Target, a cupin domain-containing protein from Actinomycetota: MSYAKKNLNDVEDSAVKFGLTESQEARFARSEIGAEQTGMNYLKVKPSRKEAFAHRHETAEEVYLVLAGSGRVKLDDDLVDLAPFDLVRVGPGITRRFEAGPDGLDVLVFGPHVDGDADVVSGFWD

Starting binder, a 118-residue nanobody: EVQLVESGGGLVQPGGSLRLSCTASGMISSISPMGWYRQAPGNQRELAATISRTDVVRYADSVKGRFTISRDKNTVYLQMNSLKPEDTAVYYCHLEELTDNTSPSPYWGQGTQVTVSS

Here is the predicted structure of the unmutated complex.
Amino acid sequence: MSYAKKNLNDVEDSAVKFGLTESQEARFARSEIGAEQTGMNYLKVKPSRKEAFAHRHETAEEVYLVLAGSGRVKLDDDLVDLAPFDLVRVGPGITRRFEAGPDGLDVLVFGPHVDGDADVVSGFWD
Amino acid sequence: EVQLVESGGGLVQPGGSLRLSCTASGMISSISPMGWYRQAPGNQRELAATISRTDVVRYADSVKGRFTISRDKNTVYLQMNSLKPEDTAVYYCHLEELTDNTSPSPYWGQGTQVTVSS
Repeated sequence: MSYAKKNLNDVEDSAVKFGLTESQEARFARSEIGAEQTGMNYLKVKPSRKEAFAHRHETAEEVYLVLAGSGRVKLDDDLVDLAPFDLVRVGPGITRRFEAGPDGLDVLVFGPHVDGDADVVSGFWD
Repeated sequence: EVQLVESGGGLVQPGGSLRLSCTASGMISSISPMGWYRQAPGNQRELAATISRTDVVRYADSVKGRFTISRDKNTVYLQMNSLKPEDTAVYYCHLEELTDNTSPSPYWGQGTQVTVSS
């Protein structure tokens, strides 16, 4: 039997090492609990800021659960308003980027881990 | 895929200097930090230094003031001055690729031996 437990509040904010602290915090769970198939990030977008980058997956879906705050997500050409406990599934091929409202936006992001599956998209929703 | 090629290790006397380099090839995002970890015999691999694409640097306390990390495009350098026998380890180049919101992907070099011995 193999398991691991860690509180997300004890996970390092990786935005520091990636140089993204002006816009967000990010707490990646996968390596912290030894997950092999599941990616997970506790993403906190700072008040009125946009997520640091847009991205797109080739094969994987991602699911987003809004934990607190408000904001919007841009999905290709669509803007979708967000409120606590909204669920958003984003399929492959759709470029996405979040923007927080005035009180910030806390999102739990998860999906299958697939090496090399995503690209950063520049110029999206500047 | 990402490949990392290190060089610059070797044998040096205490107080000496070495400069490590690591070149990354393949498709690398513009936000992926690079750095160096080290592993002495019988120990776990530990951070020595990292540098982000925006030049945010981090050092282990044991090397602050003696090691300097820098980057030129896809090549990262570790200047190691005032070397001590405690710095003896295999030094691994590390790149942490971030292209999505859920999990960074670590890549490691093969390692280069640094030996500090009189």

The site spanned the target's helical Lys17 and Phe18, the nearby Phe28 and Phe53, a polar strand region around His55, His57 and Glu62, and the stretch from Ala118 to Val120. The starting binder reached it with CDR1 residues Ile31 and Pro33 and much of CDR3, from Glu96 to Pro104. Numbering is sequential along each chain, not by an antibody scheme.

All structures and binding effects here were predicted by computation, and none was measured. Each step was compared with the baseline, the best design up to that point.

## Step 1: D100S and N101A

These CDR3 substitutions left predicted affinity about the same and were not kept. Asp100 had rested against target His57 and Ala118, which serine only grazed. Ala101 gave up asparagine's hydrogen bonds to target Asn41 and Glu51 but packed against both His55 and His57, so losses and gains may have balanced.

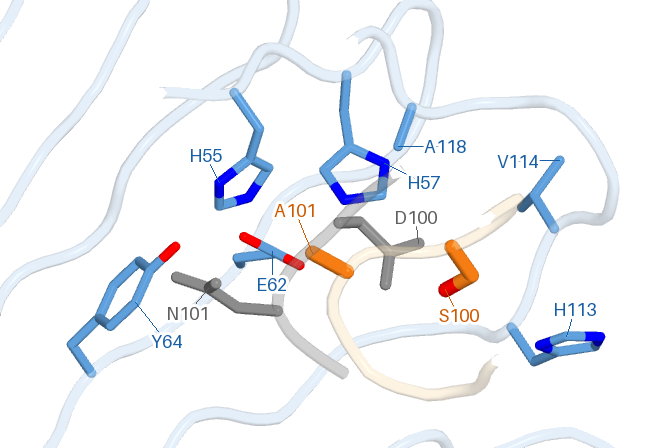
D100S and N101A near target His55, His57 and Ala118, with old side chains in gray, new ones in orange and target residues in blue. The close-ups each come from a single predicted structure, whose polar contacts are dashed; some don't hold up in repeat predictions, and the text doesn't count them.

## Step 2: E96T and T102S

Predicted affinity fell sharply with this CDR3 pair, and the variant could not be placed reliably. Glu96 had formed a salt bridge with target Lys17 and lain against Phe18, while Thr102 touched target Gly39. Threonine lacks glutamate's charge and reach, and serine lacks threonine's methyl group, so either change could have mattered.

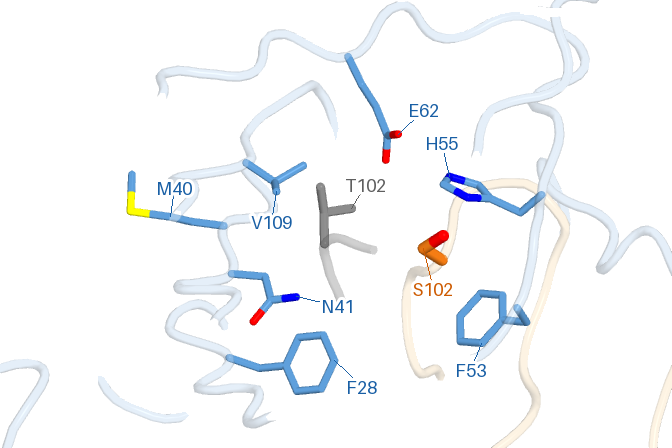
T102S laid onto the baseline pose, near target Met40, Asn41 and Val109.

## Step 3: P33R and S105G

Together, P33R in CDR1 and S105G in CDR3 were expected to hurt badly, and no convincing complex emerged. Pro33 had sat against target Lys17 and Phe18, where a long, positive arginine might crowd the site and repel the lysine. Ser105 had no stable contact, though glycine could have loosened the loop.

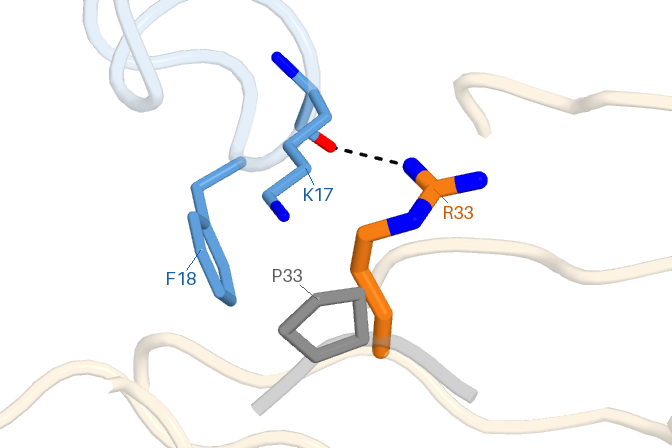
P33R beside target Lys17 and Phe18.

## Step 4: S103N and S105F

This CDR3 pair brought a large fall in predicted affinity and left the binding mode uncertain. Ser103 had only brushed target Phe28, Arg30 and His113, and Ser105 had no lasting partner. Lost contacts did not explain the result, though the larger side chains may have fitted poorly.

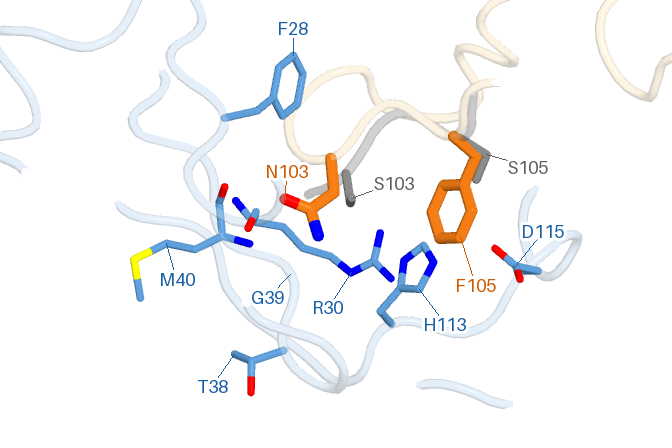
S103N and S105F laid onto the baseline pose, near target Phe28, Arg30 and Asp115.

## Step 5: R58I and N101A

Predicted affinity rose with R58I in CDR2 and N101A in CDR3, and both entered the baseline. Arg58 had grazed target Glu12 and Lys17, whereas isoleucine made a hydrophobic contact with Val16. Ala101 again traded hydrogen bonds for packing on target His55 and His57. Binder Ser52 also gained contact with target Phe18, binder Thr102 reached target Met40, and binder Thr54 hydrogen-bonded to the target's Gly19 backbone. Removing a positive charge near Lys17 may have contributed, but neither substitution was tested alone.

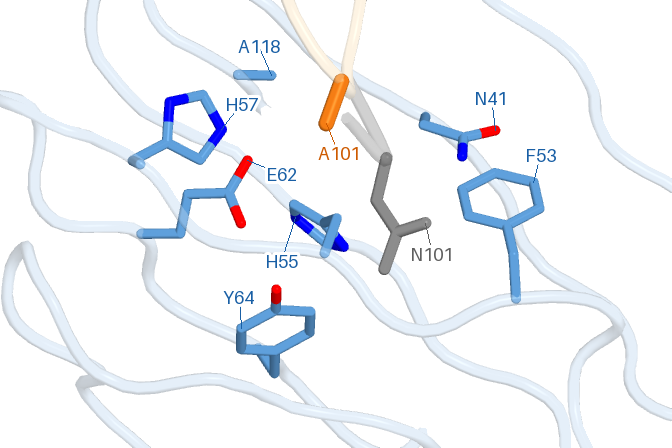
N101A among target Asn41, His55 and His57.

## Step 6: I31L and P104G

I31L in CDR1 with P104G in CDR3 was expected to hurt severely, and no dependable pose was found. Ile31 had nestled against target Phe18, Phe53 and Val120, and Pro104 against target Phe28. Leucine is similarly hydrophobic but differently branched, while glycine removes both proline's packing surface and its backbone restraint.

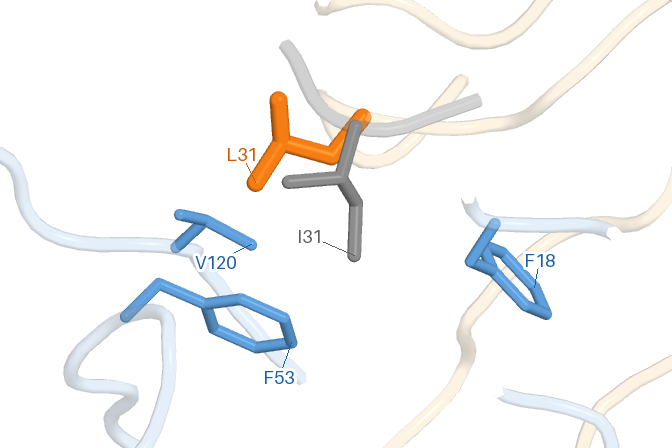
I31L beside target Phe18, Phe53 and Val120.

## Step 7: P33Q and E96V

With these substitutions in CDR1 and CDR3, predicted affinity dropped steeply and the complex could not be modelled with confidence. Both original residues had lain against target Lys17 and Phe18. Valine could not preserve the salt bridge to Lys17, and glutamine put a flexible polar group where a compact ring had been.

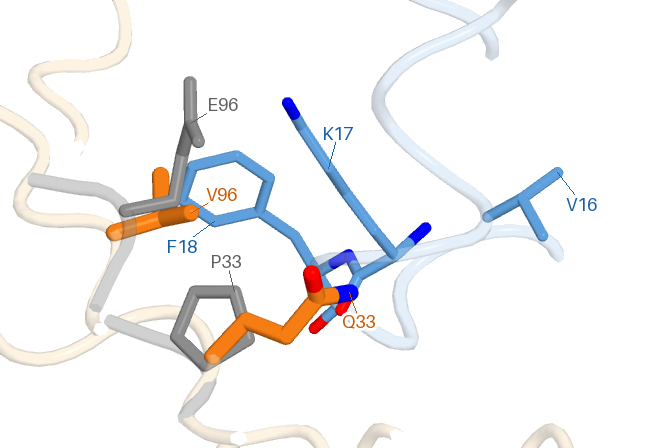
P33Q and E96V laid onto the baseline pose, near target Val16, Lys17 and Phe18.

## Step 8: V56I and L98Y

Predicted affinity fell with V56I in CDR2 and L98Y in CDR3. Leu98 had touched three target phenylalanines, Phe18, Phe28 and Phe53. Tyrosine kept the first two but exchanged Phe53 for Leu20, perhaps because its flat ring fitted differently. Ile56 had less contact with target Gly19 than valine had, and binder Thr54 lost its hydrogen bond there.

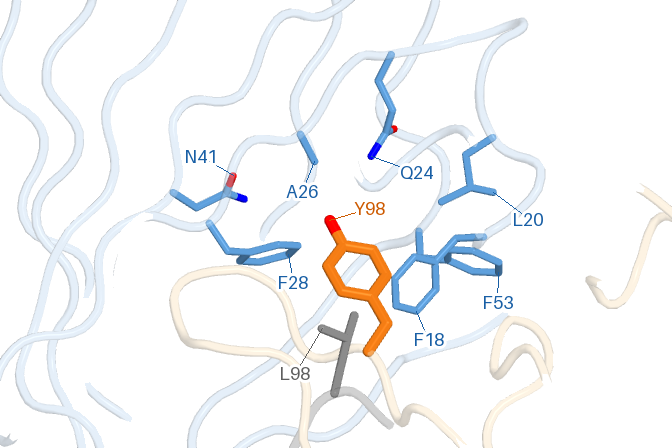
L98Y among target Phe18, Leu20, Phe28 and Phe53.

## Step 9: E96M and S105Y

These CDR3 substitutions were expected to do substantial harm, and they yielded no trustworthy pose. Methionine has roughly glutamate's length but cannot pair with the charge of target Lys17. Ser105 had only skimmed target Asp115, and tyrosine added considerable bulk. Both positions had figured in earlier large losses, so the cause remained ambiguous.

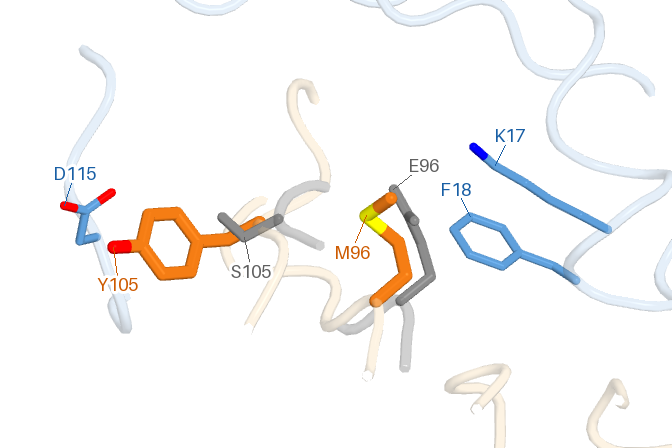
E96M and S105Y near target Lys17, Phe18 and Asp115.

## Step 10: L98I and T102I

Predicted affinity held roughly level with this CDR3 pair, and the baseline stayed. Ile98 retained only Phe18 of leucine's three aromatic partners on the target. Ile102 kept threonine's contacts with target Gly39 and Val109 and exchanged Met40 for Asn41 and Gly111, while binder Ala101 lost target His57. A gain at 102 may have offset a loss at 98.

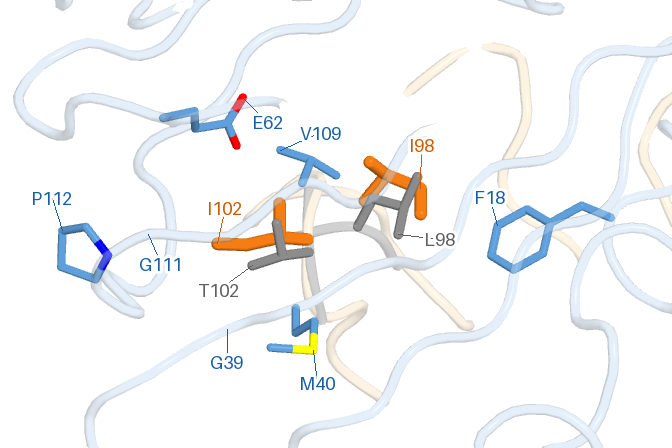
L98I and T102I near target Phe18, Gly39, Val109 and Gly111.

## Step 11: S52W and T54Q

These CDR2 substitutions lowered predicted affinity and shifted the pose. Trp52 reached beyond serine's partner, target Phe18, to Leu20, Phe53 and Val120, but Gln54 lost the hydrogen bond to target Gly19. Binder Ile31 moved from Phe18 and Phe53 to target Ala118 and Asp119, and binder Pro33 left Lys17. Tryptophan seemed to take over a patch that CDR1 had already filled.

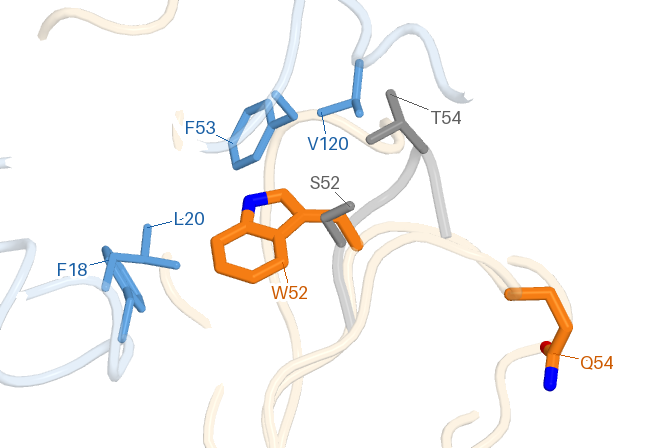
S52W with the old binder laid onto the new pose, near target Phe18, Leu20, Phe53 and Val120.

## Step 12: T102N and S103W

This CDR3 pair was expected to hurt. Asn102 hydrogen-bonded to target Glu62 but gave up threonine's packing on Gly39, Met40 and Val109. Trp103 lay against target Phe28 instead of hydrogen-bonding to Arg30 as serine had, and binder Leu98 lost Phe28. The new contacts apparently did not repay those they replaced.

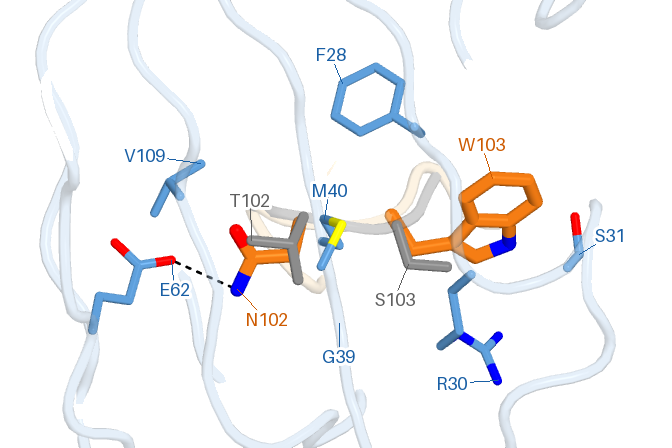
T102N and S103W near target Phe28, Arg30, Glu62 and Val109.

## Step 13: A101R and S103D

Adding these two charges to CDR3 made little difference to predicted affinity, and they were not adopted. Arg101 kept alanine's packing on target His55 and His57, adding a hydrogen bond to His55 and a salt bridge with Glu51. Asp103 replaced serine's hydrogen bond to target Arg30 with a salt bridge. The cost of stripping water from the charges may have cancelled the benefit.

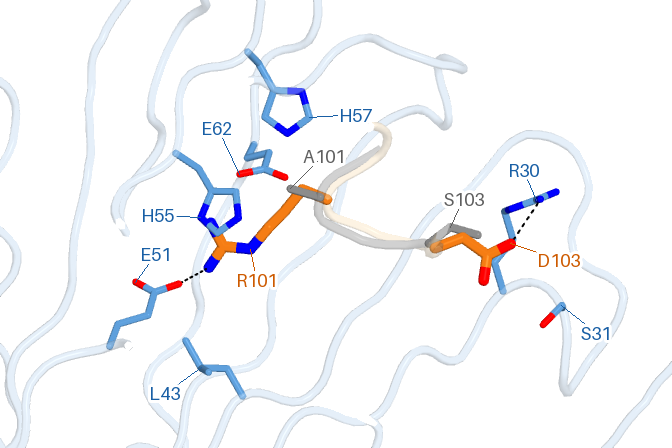
A101R and S103D near target Arg30, Glu51, His55 and His57.

## Step 14: D100L and S103I

Predicted affinity fell a long way with this CDR3 pair, and no clear binding mode remained. Leucine removed Asp100's like charge near target Glu62, but could not keep its hydrogen bond to His113. Isoleucine likewise could not supply Ser103's bond to target Arg30. These polar surroundings may have suited hydrophobic side chains poorly.

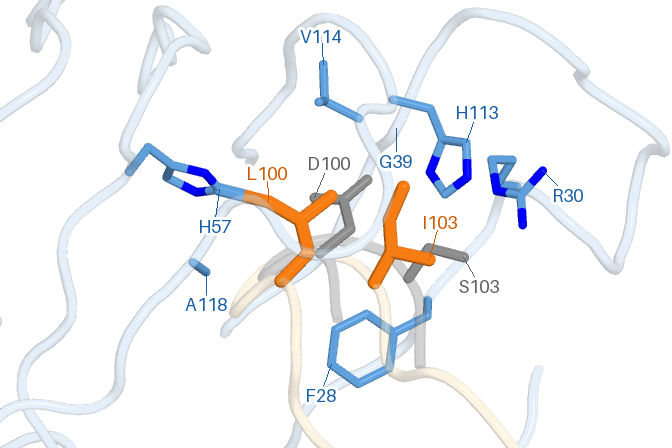
D100L and S103I near target Arg30, His57 and His113.

## Step 15: P33V and E97D

P33V in CDR1 with E97D in CDR3 raised predicted affinity greatly, and both were carried forward. Valine touched target Lys17 and Phe18 just as proline had, and neither residue at 97 had a stable target contact. Elsewhere, binder Ile31 gained target Leu20, and binder Thr99 packed on target Ala118 and hydrogen-bonded to its backbone. Binder Thr54 lost its bond to target Gly19, Ile58 left target Val16, and Glu96 lost packing against Lys17. The loops may have settled differently, but the contacts did not account for so large a gain.

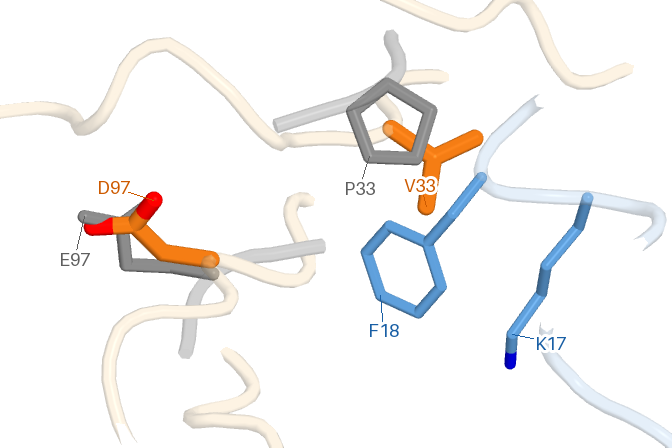
P33V and E97D with target Lys17 and Phe18.

## Step 16: T99L and P104L

These two leucines in CDR3 were expected to hurt considerably. Leu99 still touched target Val120 but lost threonine's packing and hydrogen bond at Ala118. Leu104 kept proline's partners, target Phe18 and Phe28, though without its rigidity. Binder Ile31 also lost target Phe18 and Leu20, suggesting disruption beyond CDR3 that binder Ser103's new contacts with target Arg30 and His113 did not offset.

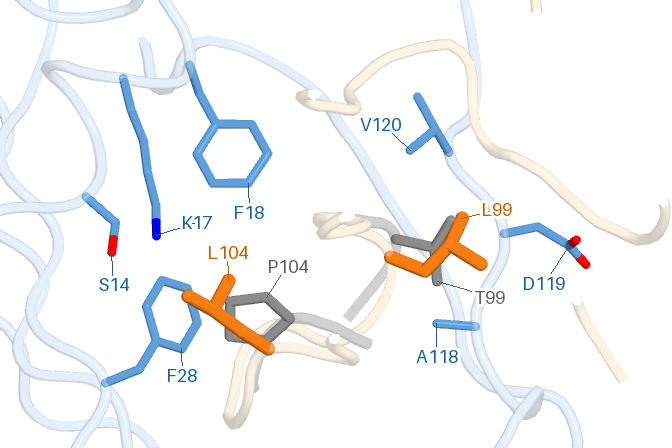
T99L and P104L near target Phe18, Phe28, Ala118 and Val120.

## Step 17: S32N and S52D

Predicted affinity declined with S32N in CDR1 and S52D in CDR2. Position 32 only brushed target Phe18 before and after. Ser52 had packed on that ring, whereas aspartate merely skirted target Val16 through Gly19. A charge beside the hydrophobic ring was a plausible liability.

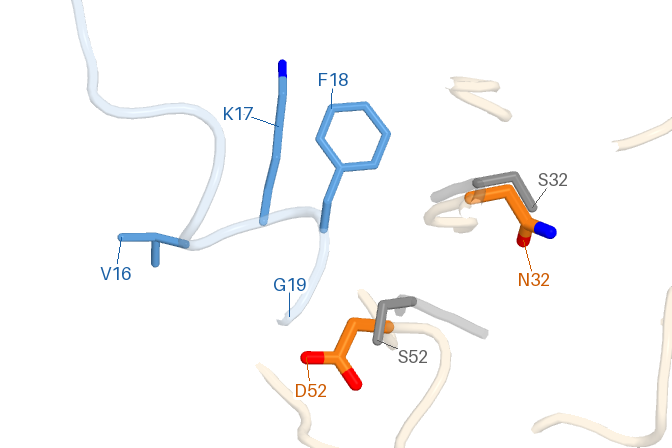
S32N and S52D near target Val16, Lys17, Phe18 and Gly19.

## Step 18: I31Y and T102I

I31Y in CDR1 with T102I in CDR3 was expected to help, and the pair became the baseline. Tyr31 kept isoleucine's contacts with target Leu20 and Phe53 and exchanged Phe18 for Val120. Ile102 retained target Gly39 and Phe110 and gained Glu62 and Gly111, giving up Val109 and both packing and a backbone hydrogen bond at Met40. Binder Ala101 shifted its packing from target His55 to Val109, while binder Asp100 picked up His55. Larger side chains may have filled both spots better, though their separate shares were unknown.

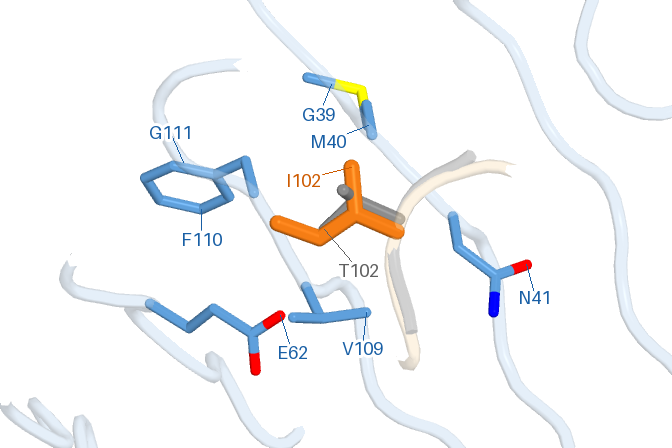
T102I among target Gly39, Glu62, Phe110 and Gly111.

## The final design

The best design carried I31Y, P33V, R58I, E97D, N101A and T102I. Its predicted affinity was far above that of the start, and its interface was modelled with confidence.

Final sequence: EVQLVESGGGLVQPGGSLRLSCTASGMISSYSVMGWYRQAPGNQRELAATISRTDVVIYADSVKGRFTISRDKNTVYLQMNSLKPEDTAVYYCHLEDLTDAISPSPYWGQGTQVTVSS

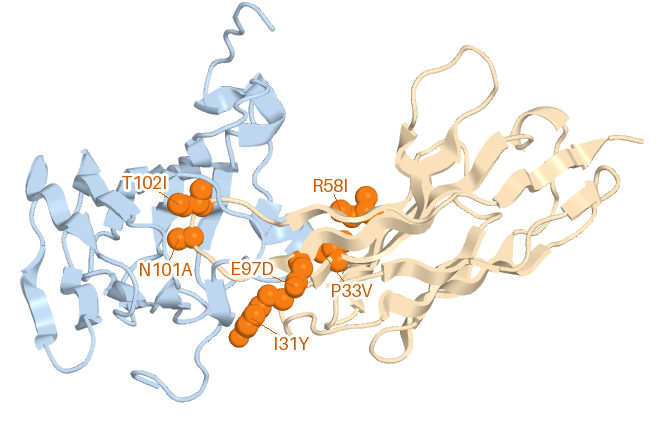
The final complex, with the target in pale blue, the binder in pale orange and side chains that differ from the start as orange spheres.

## What the predictions favored

Because substitutions came in pairs, preferences at single positions remained inferences. The predictions favored hydrophobic cover for target Phe18, Phe28 and Phe53, supplied by binder Tyr31, a compact Val33, Leu98 and a rigid Pro104. They also favored Glu96 opposite target Lys17, since every variant without it fared far worse, and a neutral Ile58 near the same lysine. Asp97 accompanied the largest gain without steadily touching the target.

Along CDR3, the best predicted combination had Thr99 hydrogen-bonding to the target's Ala118 backbone, a small Ala101 near target His55, and a branched, hydrophobic Ile102 against target Gly39, Phe110 and Gly111. Small polar or acidic residues were tolerated at 100 and 103, and extra salt bridges at 101 and 103 brought no clear gain.

The changes to avoid, as predicted, were long polar side chains at 33, bulk or negative charge at 52, large hydrophobic groups at 99, 100 or 103, and replacement of Pro104 or Ser105.